The target was a bacterial DUF2283 domain-containing protein.

Target sequence: MTIEYSKEADAIYVYFKEEFVAKSKEIEDGVVIDFDEKGQLIGIEVLDVSQRFSLSDIVNVNIENLPVEAVSK

Starting nanobody, numbered sequentially along the chain: EVQLQASGGGLVQAGGSLRLSCAASGRTFSIKNMAWFRQAPGKEREFVTAIDWIDGSTSYTDSVKGRFTISRDNAKNTVYLEMNSLKPEDTAVYYCATALFRHNLDNFKESEADYWGQGTQVTVSS

Computed backbone of the complex, before any changes:
């Protein structure tokens, strides 16, 4: 999983997969979900990030309650 | 990281045509927009045209509408610029650029491009 930020776009992008985007859906203003050819999730783009969050709120990523077997696979 | 290779420039008579290509390599799955800019001698680099990599929508600066066409070949990770009815004022170095985030194509700014090609010279003689 890769998280990218752009000051110029005022956006973050979360990649779950590194695949070509075949379809996109804006589920609300400034939130776009990207899908592959099979309709599986690739990533999520969030626009207007500076108006939604402080950067200190999003630079710290915590993944809590990960199962041991999921991490080891 | 995306690398861009622009090609297809040259010398052409006014009224002539050229086809520019811009091939992308590297993390090409991340491309959202591709654009062409140009810089004439002694002038600032200006927007020419852009295409949305996903839905194929396009935008053109007014001075090239009806003469230039941007297109994409997603299988080859390549965009093209078909330039017809060329004028001496089209003389410039043409740069391809890419953005990894979604931008408004009608107001696509130079600062919004994440990676740039080296440019290709187009010279239109009168």
């Amino acid at each position: 999983m890769t998280i990218e930020y752009s000051k110029e776009a005022d956006a973050i992008y979360v990649y779950f997969k590194e695949e070509f985007v075949a379809k996109s859906k804006e589920i609300e203003d400034g939130v776009v979900i990207d899908f592959d050819e099979k309709g599986q999730l690739i990533g999520i783009e969030v626009l207007d990030v500076s108006q939604r969050f402080s950067l200190s709120d999003i630079v710290n990523v915590n993944i809590e309650n990960l199962p041991v077997e999921a991490v080891s696979k | 990281e995306v690398q861009l290779q622009a090609s297809g420039g040259g010398l052409v008579q006014a009224g002539g045509s050229l086809r520019l290509s811009c091939a992308a390599s590297g993390r090409t799955f991340s491309i959202k927009n591709m654009a062409w800019f140009r810089q004439a001698p002694g002038k600032e680099r200006e927007f020419v045209t852009a295409i949305d990599w996903i839905d194929g929508s396009t935008s053109y600066t007014d001075s090239v509408k009806g003469r230039f066409t941007i297109s994409r070949d997603n299988a080859k990770n390549t965009v093209y610029l078909e330039m017809n009815s060329l004028k001496p004022e089209d003389t410039a170095v043409y740069y391809c650029a890419t953005a990894l985030f979604r931008h408004n194509l009608d107001n696509f700014k130079e600062s919004e491009a994440d990676y740039w090609g080296q440019g290709t010279q187009v010279t239109v003689s009168s």

Every structure and binding outcome here was computed, not measured.

The first mutant changed the binder's phenylalanine 29 to tyrosine, in CDR1, and was predicted to stabilize the complex. Both rings lay against the target's Tyr15, Glu18, Glu19 and Phe20. The binder's Ser30 gained contact with target Tyr15, while its Arg27 lost a salt bridge to Glu18. Tyrosine probably suited this partly acidic patch because it kept the ring and added a hydrogen-bond donor. This mutant became the template for the next mutations.

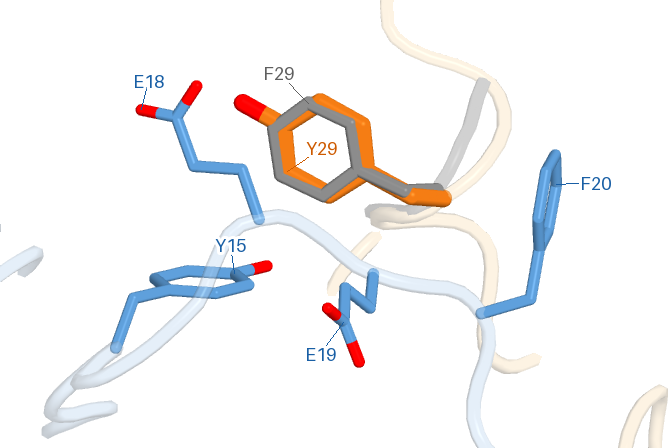
Phenylalanine 29 to tyrosine beside target Tyr15, Glu18, Glu19 and Phe20, with the old side chain gray, the new one orange and target residues blue. Throughout, dashed lines are the polar contacts of just the one model drawn; some don't hold up in repeat predictions, and the text doesn't count them.

Changing phenylalanine 101 to valine and arginine 102 to serine, both in CDR3, made the modelled binder far less sticky, with no reliable bound arrangement. Phe101 had covered the target's Glu4, Tyr5, Ser6, Ala9, Ala11, Ile12, Tyr13 and Glu45. Arg102 had formed salt bridges to target Asp34 and Glu45, hydrogen-bonded to Ser24 and rested on Val32. Bulk and charge were removed together, so their costs could not be separated. The template stayed.

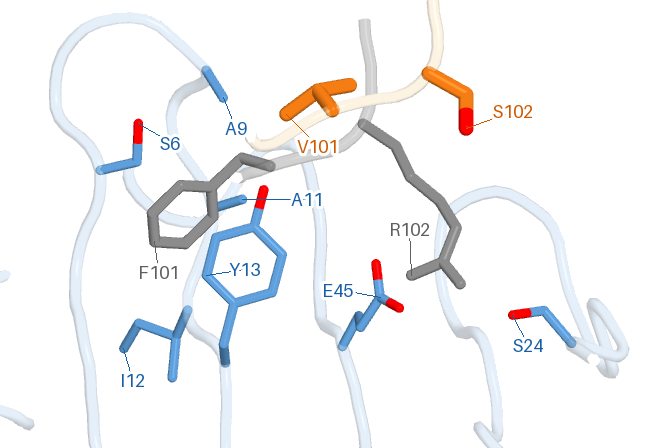
Phenylalanine 101 to valine and arginine 102 to serine, with target Ala11, Tyr13, Ser24 and Glu45.

With isoleucine 54 changed to glycine, in CDR2, the binder was predicted to be a tighter partner. Isoleucine had leaned on target Val21, whereas glycine only grazed the stretch from Val21 to Ser24. Lost contact does not by itself explain a gain, but removing the side chain may have let the loop settle nearer this target strand. The mutation was carried forward.

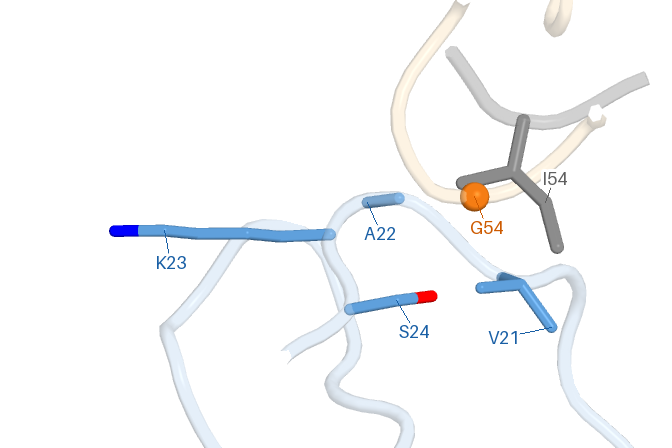
Isoleucine 54 to glycine beside target Val21, Ala22, Lys23 and Ser24.

After serine 111 was changed to arginine, in CDR3, the computed association seemed to hold. Serine had hardly reached target Glu8, while arginine lay against it and formed a salt bridge. Exposed charge pairs often gain little, since both partners must give up water and mobility, and that may have applied here. The template kept serine.

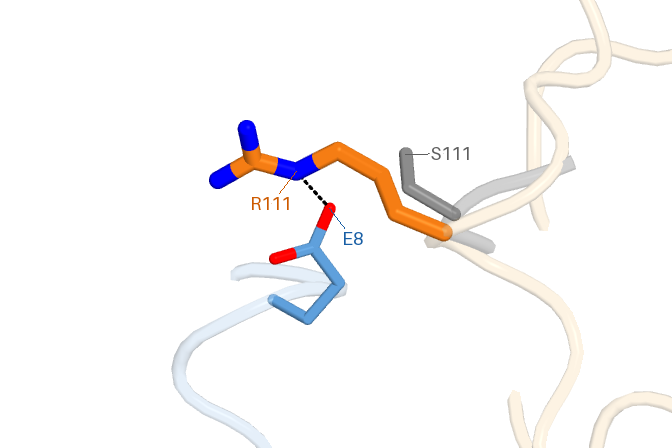
Serine 111 to arginine beside target Glu8.

Mutating tyrosine 29 to valine was predicted to destabilize the complex greatly. In the current template, Tyr29 packed against target Tyr15, Glu18 and Glu19 and hydrogen-bonded to Glu18. Valine touched Glu18, Glu19 and Phe20, but lost both Tyr15 and the hydrogen bond. The binder's Arg27 regained its salt bridge to Glu18, which evidently did not make up for the missing ring. Tyrosine was retained.

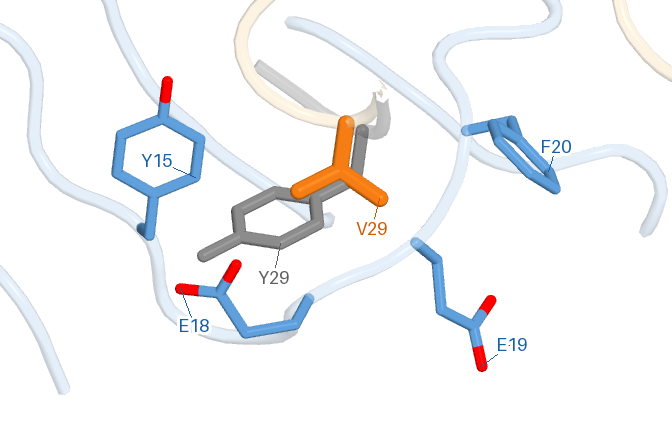
Tyrosine 29 to valine among target Tyr15, Glu18, Glu19 and Phe20.

Changing phenylalanine 101 to glycine left the binder much less sticky in the prediction, and no dependable pose emerged. Glycine had no side chain to cover the target's Ala9, Ala11, Ile12 and Tyr13, and it may also have loosened CDR3. The template was unchanged.

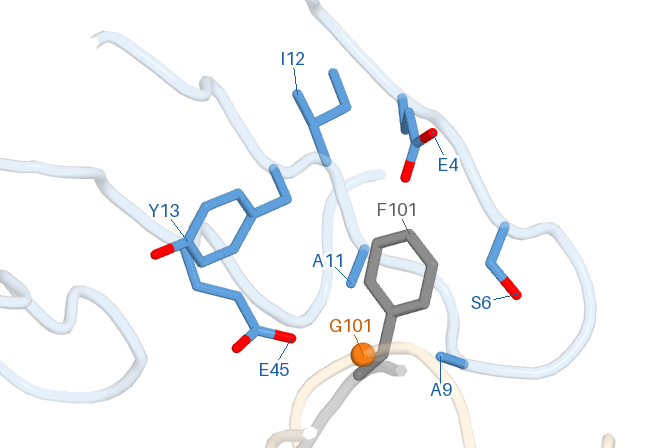
Phenylalanine 101 to glycine, laid onto the earlier pose, with target Ala9, Ala11, Ile12 and Tyr13.

With phenylalanine 101 changed to asparagine, the target was expected to find the binder a far looser partner. Again the binder could not be placed with confidence. A small polar amide was probably a poor substitute for a broad ring against the target's alanines and Tyr13, so phenylalanine stayed.

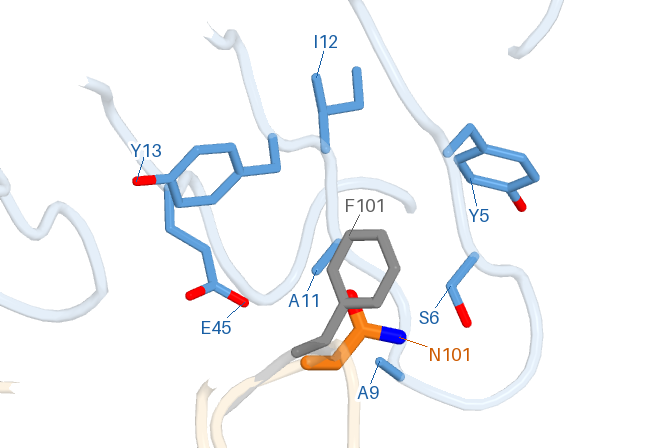
Phenylalanine 101 to asparagine, laid onto the earlier pose, with target Ser6, Ala11, Ile12 and Tyr13.

When arginine 102 was changed to tryptophan, the modelled association deteriorated sharply and the pose became uncertain. Tryptophan offered bulk, but no positive charge for target Asp34 and Glu45. Arginine's flexible stem and charged tip seemed better matched to a site combining those acids with the greasy Val32. The mutant was dropped.

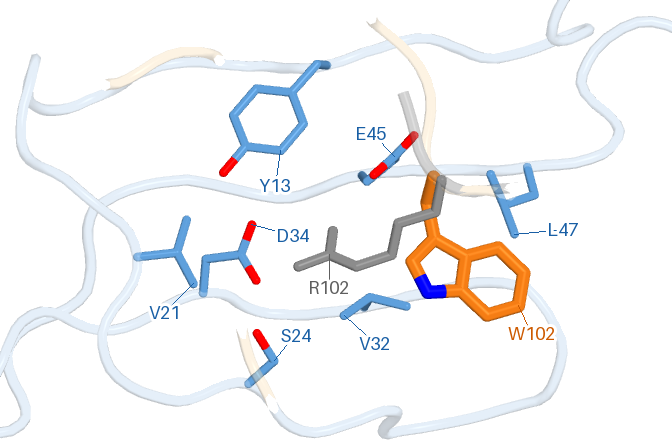
Arginine 102 to tryptophan, laid onto the earlier pose, with target Ser24, Val32, Asp34 and Glu45.

Mutating histidine 103 to tyrosine, in CDR3, stabilized the predicted complex. Histidine had touched only target Ala9. Tyrosine kept that contact, extended to Glu8 and hydrogen-bonded to the Ala9 backbone. Its longer reach plausibly let it both cover and bond to this target loop, and the mutant became the template.

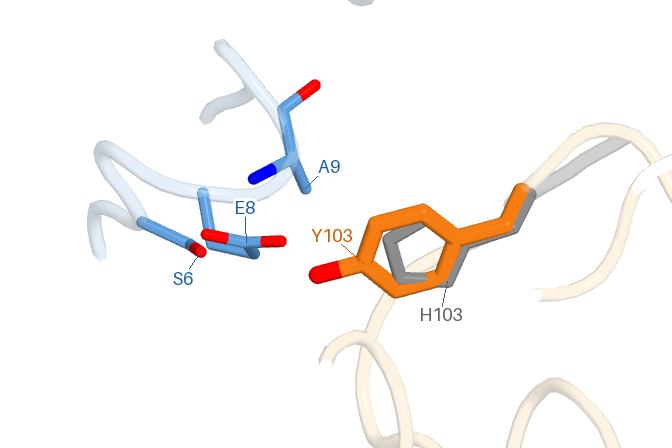
Histidine 103 to tyrosine beside target Ser6, Glu8 and Ala9.

Changing glycine 54 to glutamine was predicted to make the binder far less sticky. Glycine had skimmed target Val21 to Ser24, and with glutamine no trustworthy pose was found. Like the earlier isoleucine, this suggested that a sizeable side chain hindered the loop's approach. Glycine remained.

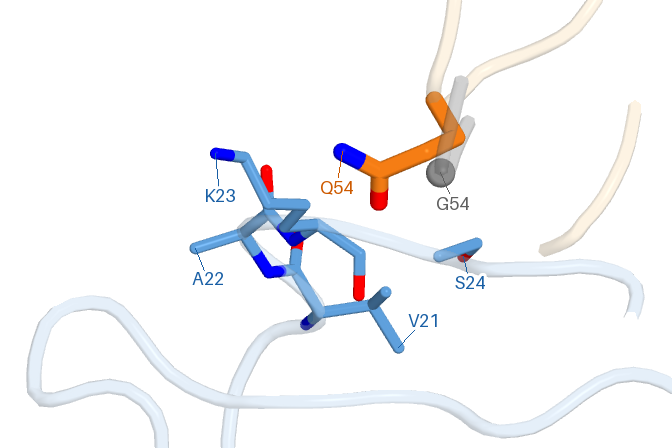
Glycine 54 to glutamine beside target Val21, Ala22, Lys23 and Ser24.

Changing serine 30 to alanine and asparagine 33 to glutamine, both in CDR1, gave what was computed to be a tighter partner. Alanine packed against target Tyr15 as serine had, and neither residue at position 33 made lasting contact with the target. The binder's Trp53 newly touched target Val21. A methyl group may have suited the Tyr15 ring, or the loops may have shifted, but neither mutation was tested alone. Both entered the template.

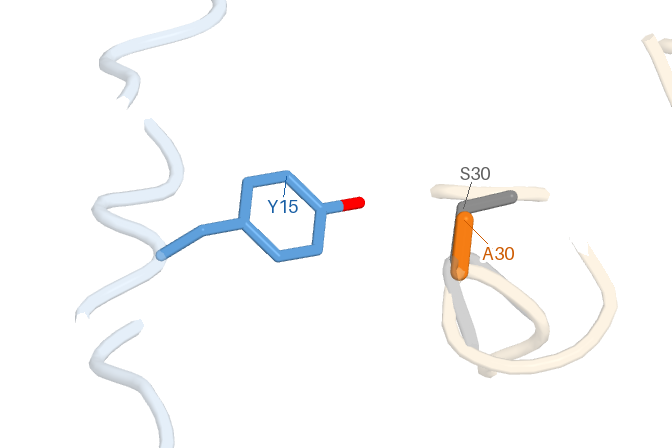
Serine 30 to alanine beside target Tyr15.

With phenylalanine 101 changed to threonine, the predicted association fell away steeply, leaving no convincing pose. Threonine's short, branched side chain presumably could not span the surface from target Glu4 to Tyr13 that the ring had covered. The template kept phenylalanine, since every smaller replacement had fared badly.

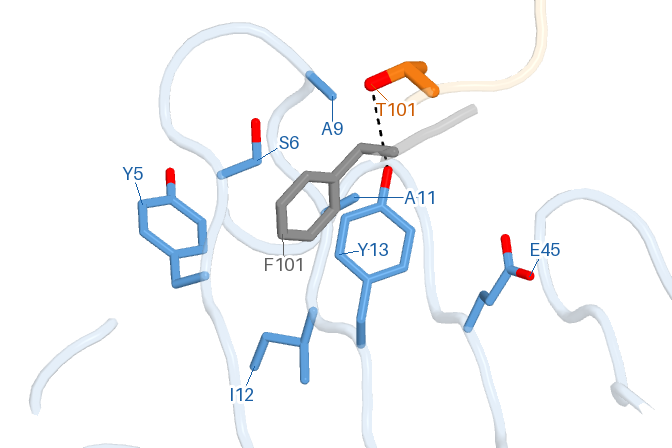
Phenylalanine 101 to threonine among target Tyr5, Ala11, Ile12 and Tyr13.

Mutating glycine 54 to serine and tyrosine 103 to leucine destabilized the modelled complex. In this template, Gly54 made a backbone-to-backbone hydrogen bond with target Ser24, which serine lost. Leucine still touched target Ala9, but gave up Glu8 and the hydrogen bond to the Ala9 backbone. Elsewhere, the binder's Trp53 left target Val21 and its Asn74 left Phe20, while its Thr28 and Tyr29 moved onto Phe20. Either mutation could have caused the decline, and neither was kept.

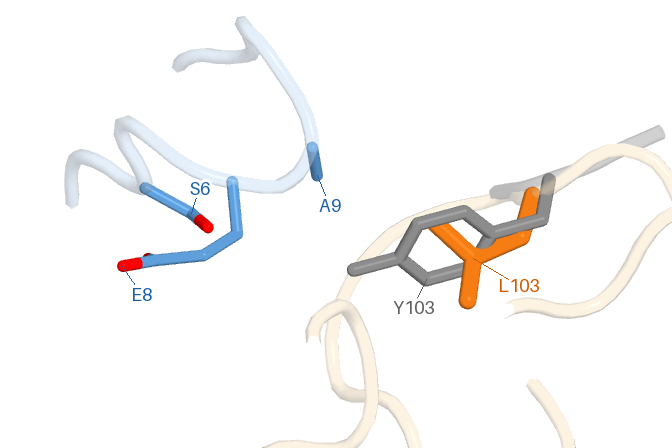
Tyrosine 103 to leucine beside target Ser6, Glu8 and Ala9.

Changing lysine 32 to tryptophan, in CDR1, rendered the binder much less sticky by prediction, with no well-defined pose. Lysine had lain along target Tyr13 and hydrogen-bonded to Tyr15. A rigid, bulky indole probably could not fit where that slender chain had reached. The template stayed.

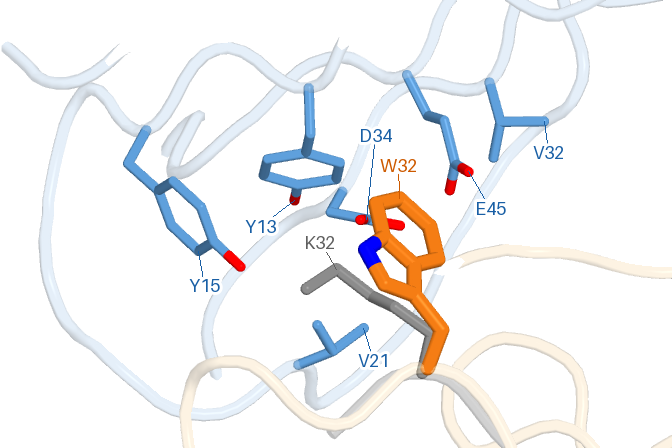
Lysine 32 to tryptophan, laid onto the earlier pose, with target Tyr13, Tyr15, Asp34 and Glu45.

With aspartate 55 changed to glutamate in CDR2 and serine 111 to threonine in CDR3, the binder was expected to be an essentially unchanged partner. Glutamate made fuller contact with target Ser24 than aspartate had, but brought its negative charge near Glu26. Threonine lost the hydrogen bond that Ser111 made to target Glu8 in this template, and the binder's Trp53 lost target Val21. These changes may have been small or offsetting, and the pair was not adopted.

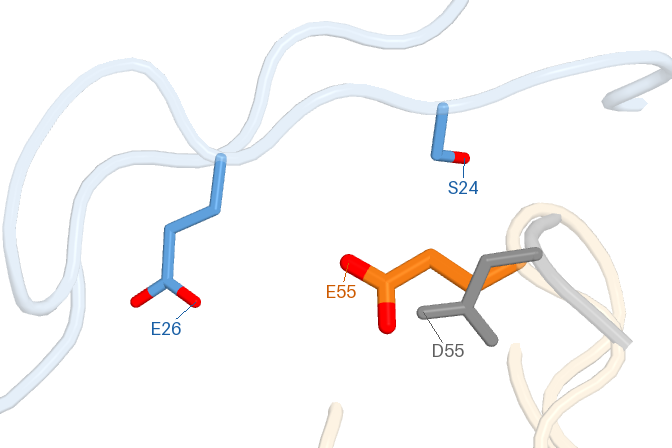
Aspartate 55 to glutamate beside target Ser24 and Glu26.

When serine 111 was changed to threonine alone, the computed association again held. Threonine only brushed target Glu8, so serine's hydrogen bond apparently contributed little. By comparison, glutamate 55 had added little in the previous mutant. Serine was kept.

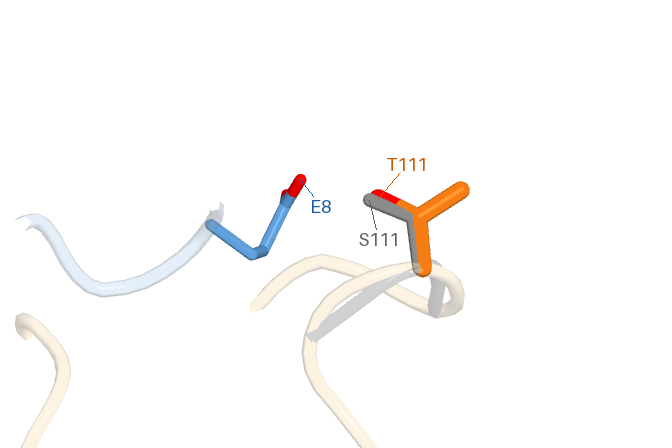
Serine 111 to threonine beside target Glu8.

Mutating tyrosine 29 to leucine was predicted to destabilize the complex severely. Like valine, leucine touched target Glu18, Glu19 and Phe20 but lost Tyr15 and the hydrogen bond to Glu18. The binder's Ala30 also left target Tyr15, and its Trp53 left Val21. Hydrophobic bulk alone seemed insufficient, since only the aromatic residues had reached the target's Tyr15. The template stood.

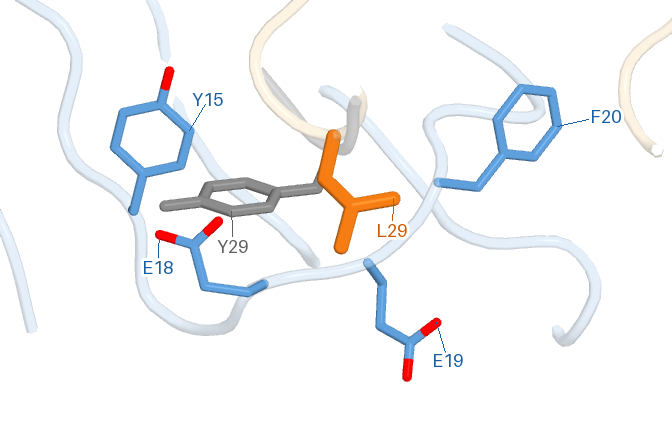
Tyrosine 29 to leucine among target Tyr15, Glu18, Glu19 and Phe20.

The best design overall carried phenylalanine 29 to tyrosine, serine 30 to alanine, asparagine 33 to glutamine, isoleucine 54 to glycine and histidine 103 to tyrosine. It was predicted to bind far better than the starting nanobody, with a confidently modelled interface.

Final sequence: EVQLQASGGGLVQAGGSLRLSCAASGRTYAIKQMAWFRQAPGKEREFVTAIDWGDGSTSYTDSVKGRFTISRDNAKNTVYLEMNSLKPEDTAVYYCATALFRYNLDNFKESEADYWGQGTQVTVSS

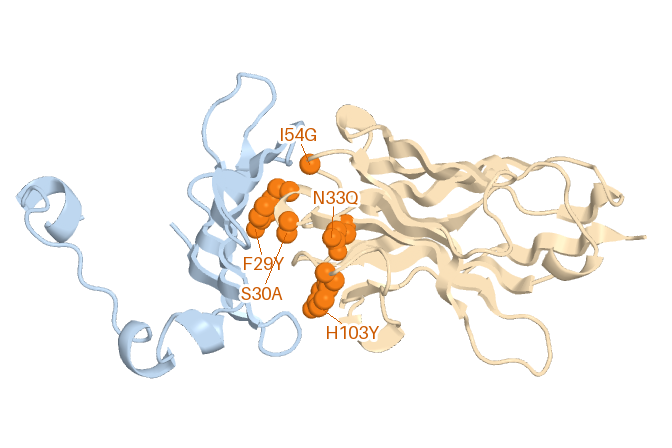
The final complex, with the target pale blue, the binder pale orange and side chains that differ from the start as orange spheres.

For this target, the predictions favored an interface built on the binder's Phe101, spread across target Ala9, Ala11, Ile12 and Tyr13, and its Arg102, paired with target Asp34 and Glu45. Around these, they favored tyrosine at binder position 29 for target Tyr15 and Glu18, lysine at 32 for Tyr13 and Tyr15, glycine at 54 beside Ser24, and tyrosine at 103 for the Glu8 and Ala9 loop. Ala30 and Gln33 were supported only as a pair, and the mutations tried at 55 and 111 made little difference. The predictions argued against small residues at 101, tryptophan at 32 or 102, aliphatic residues at 29 and bulky side chains at 54.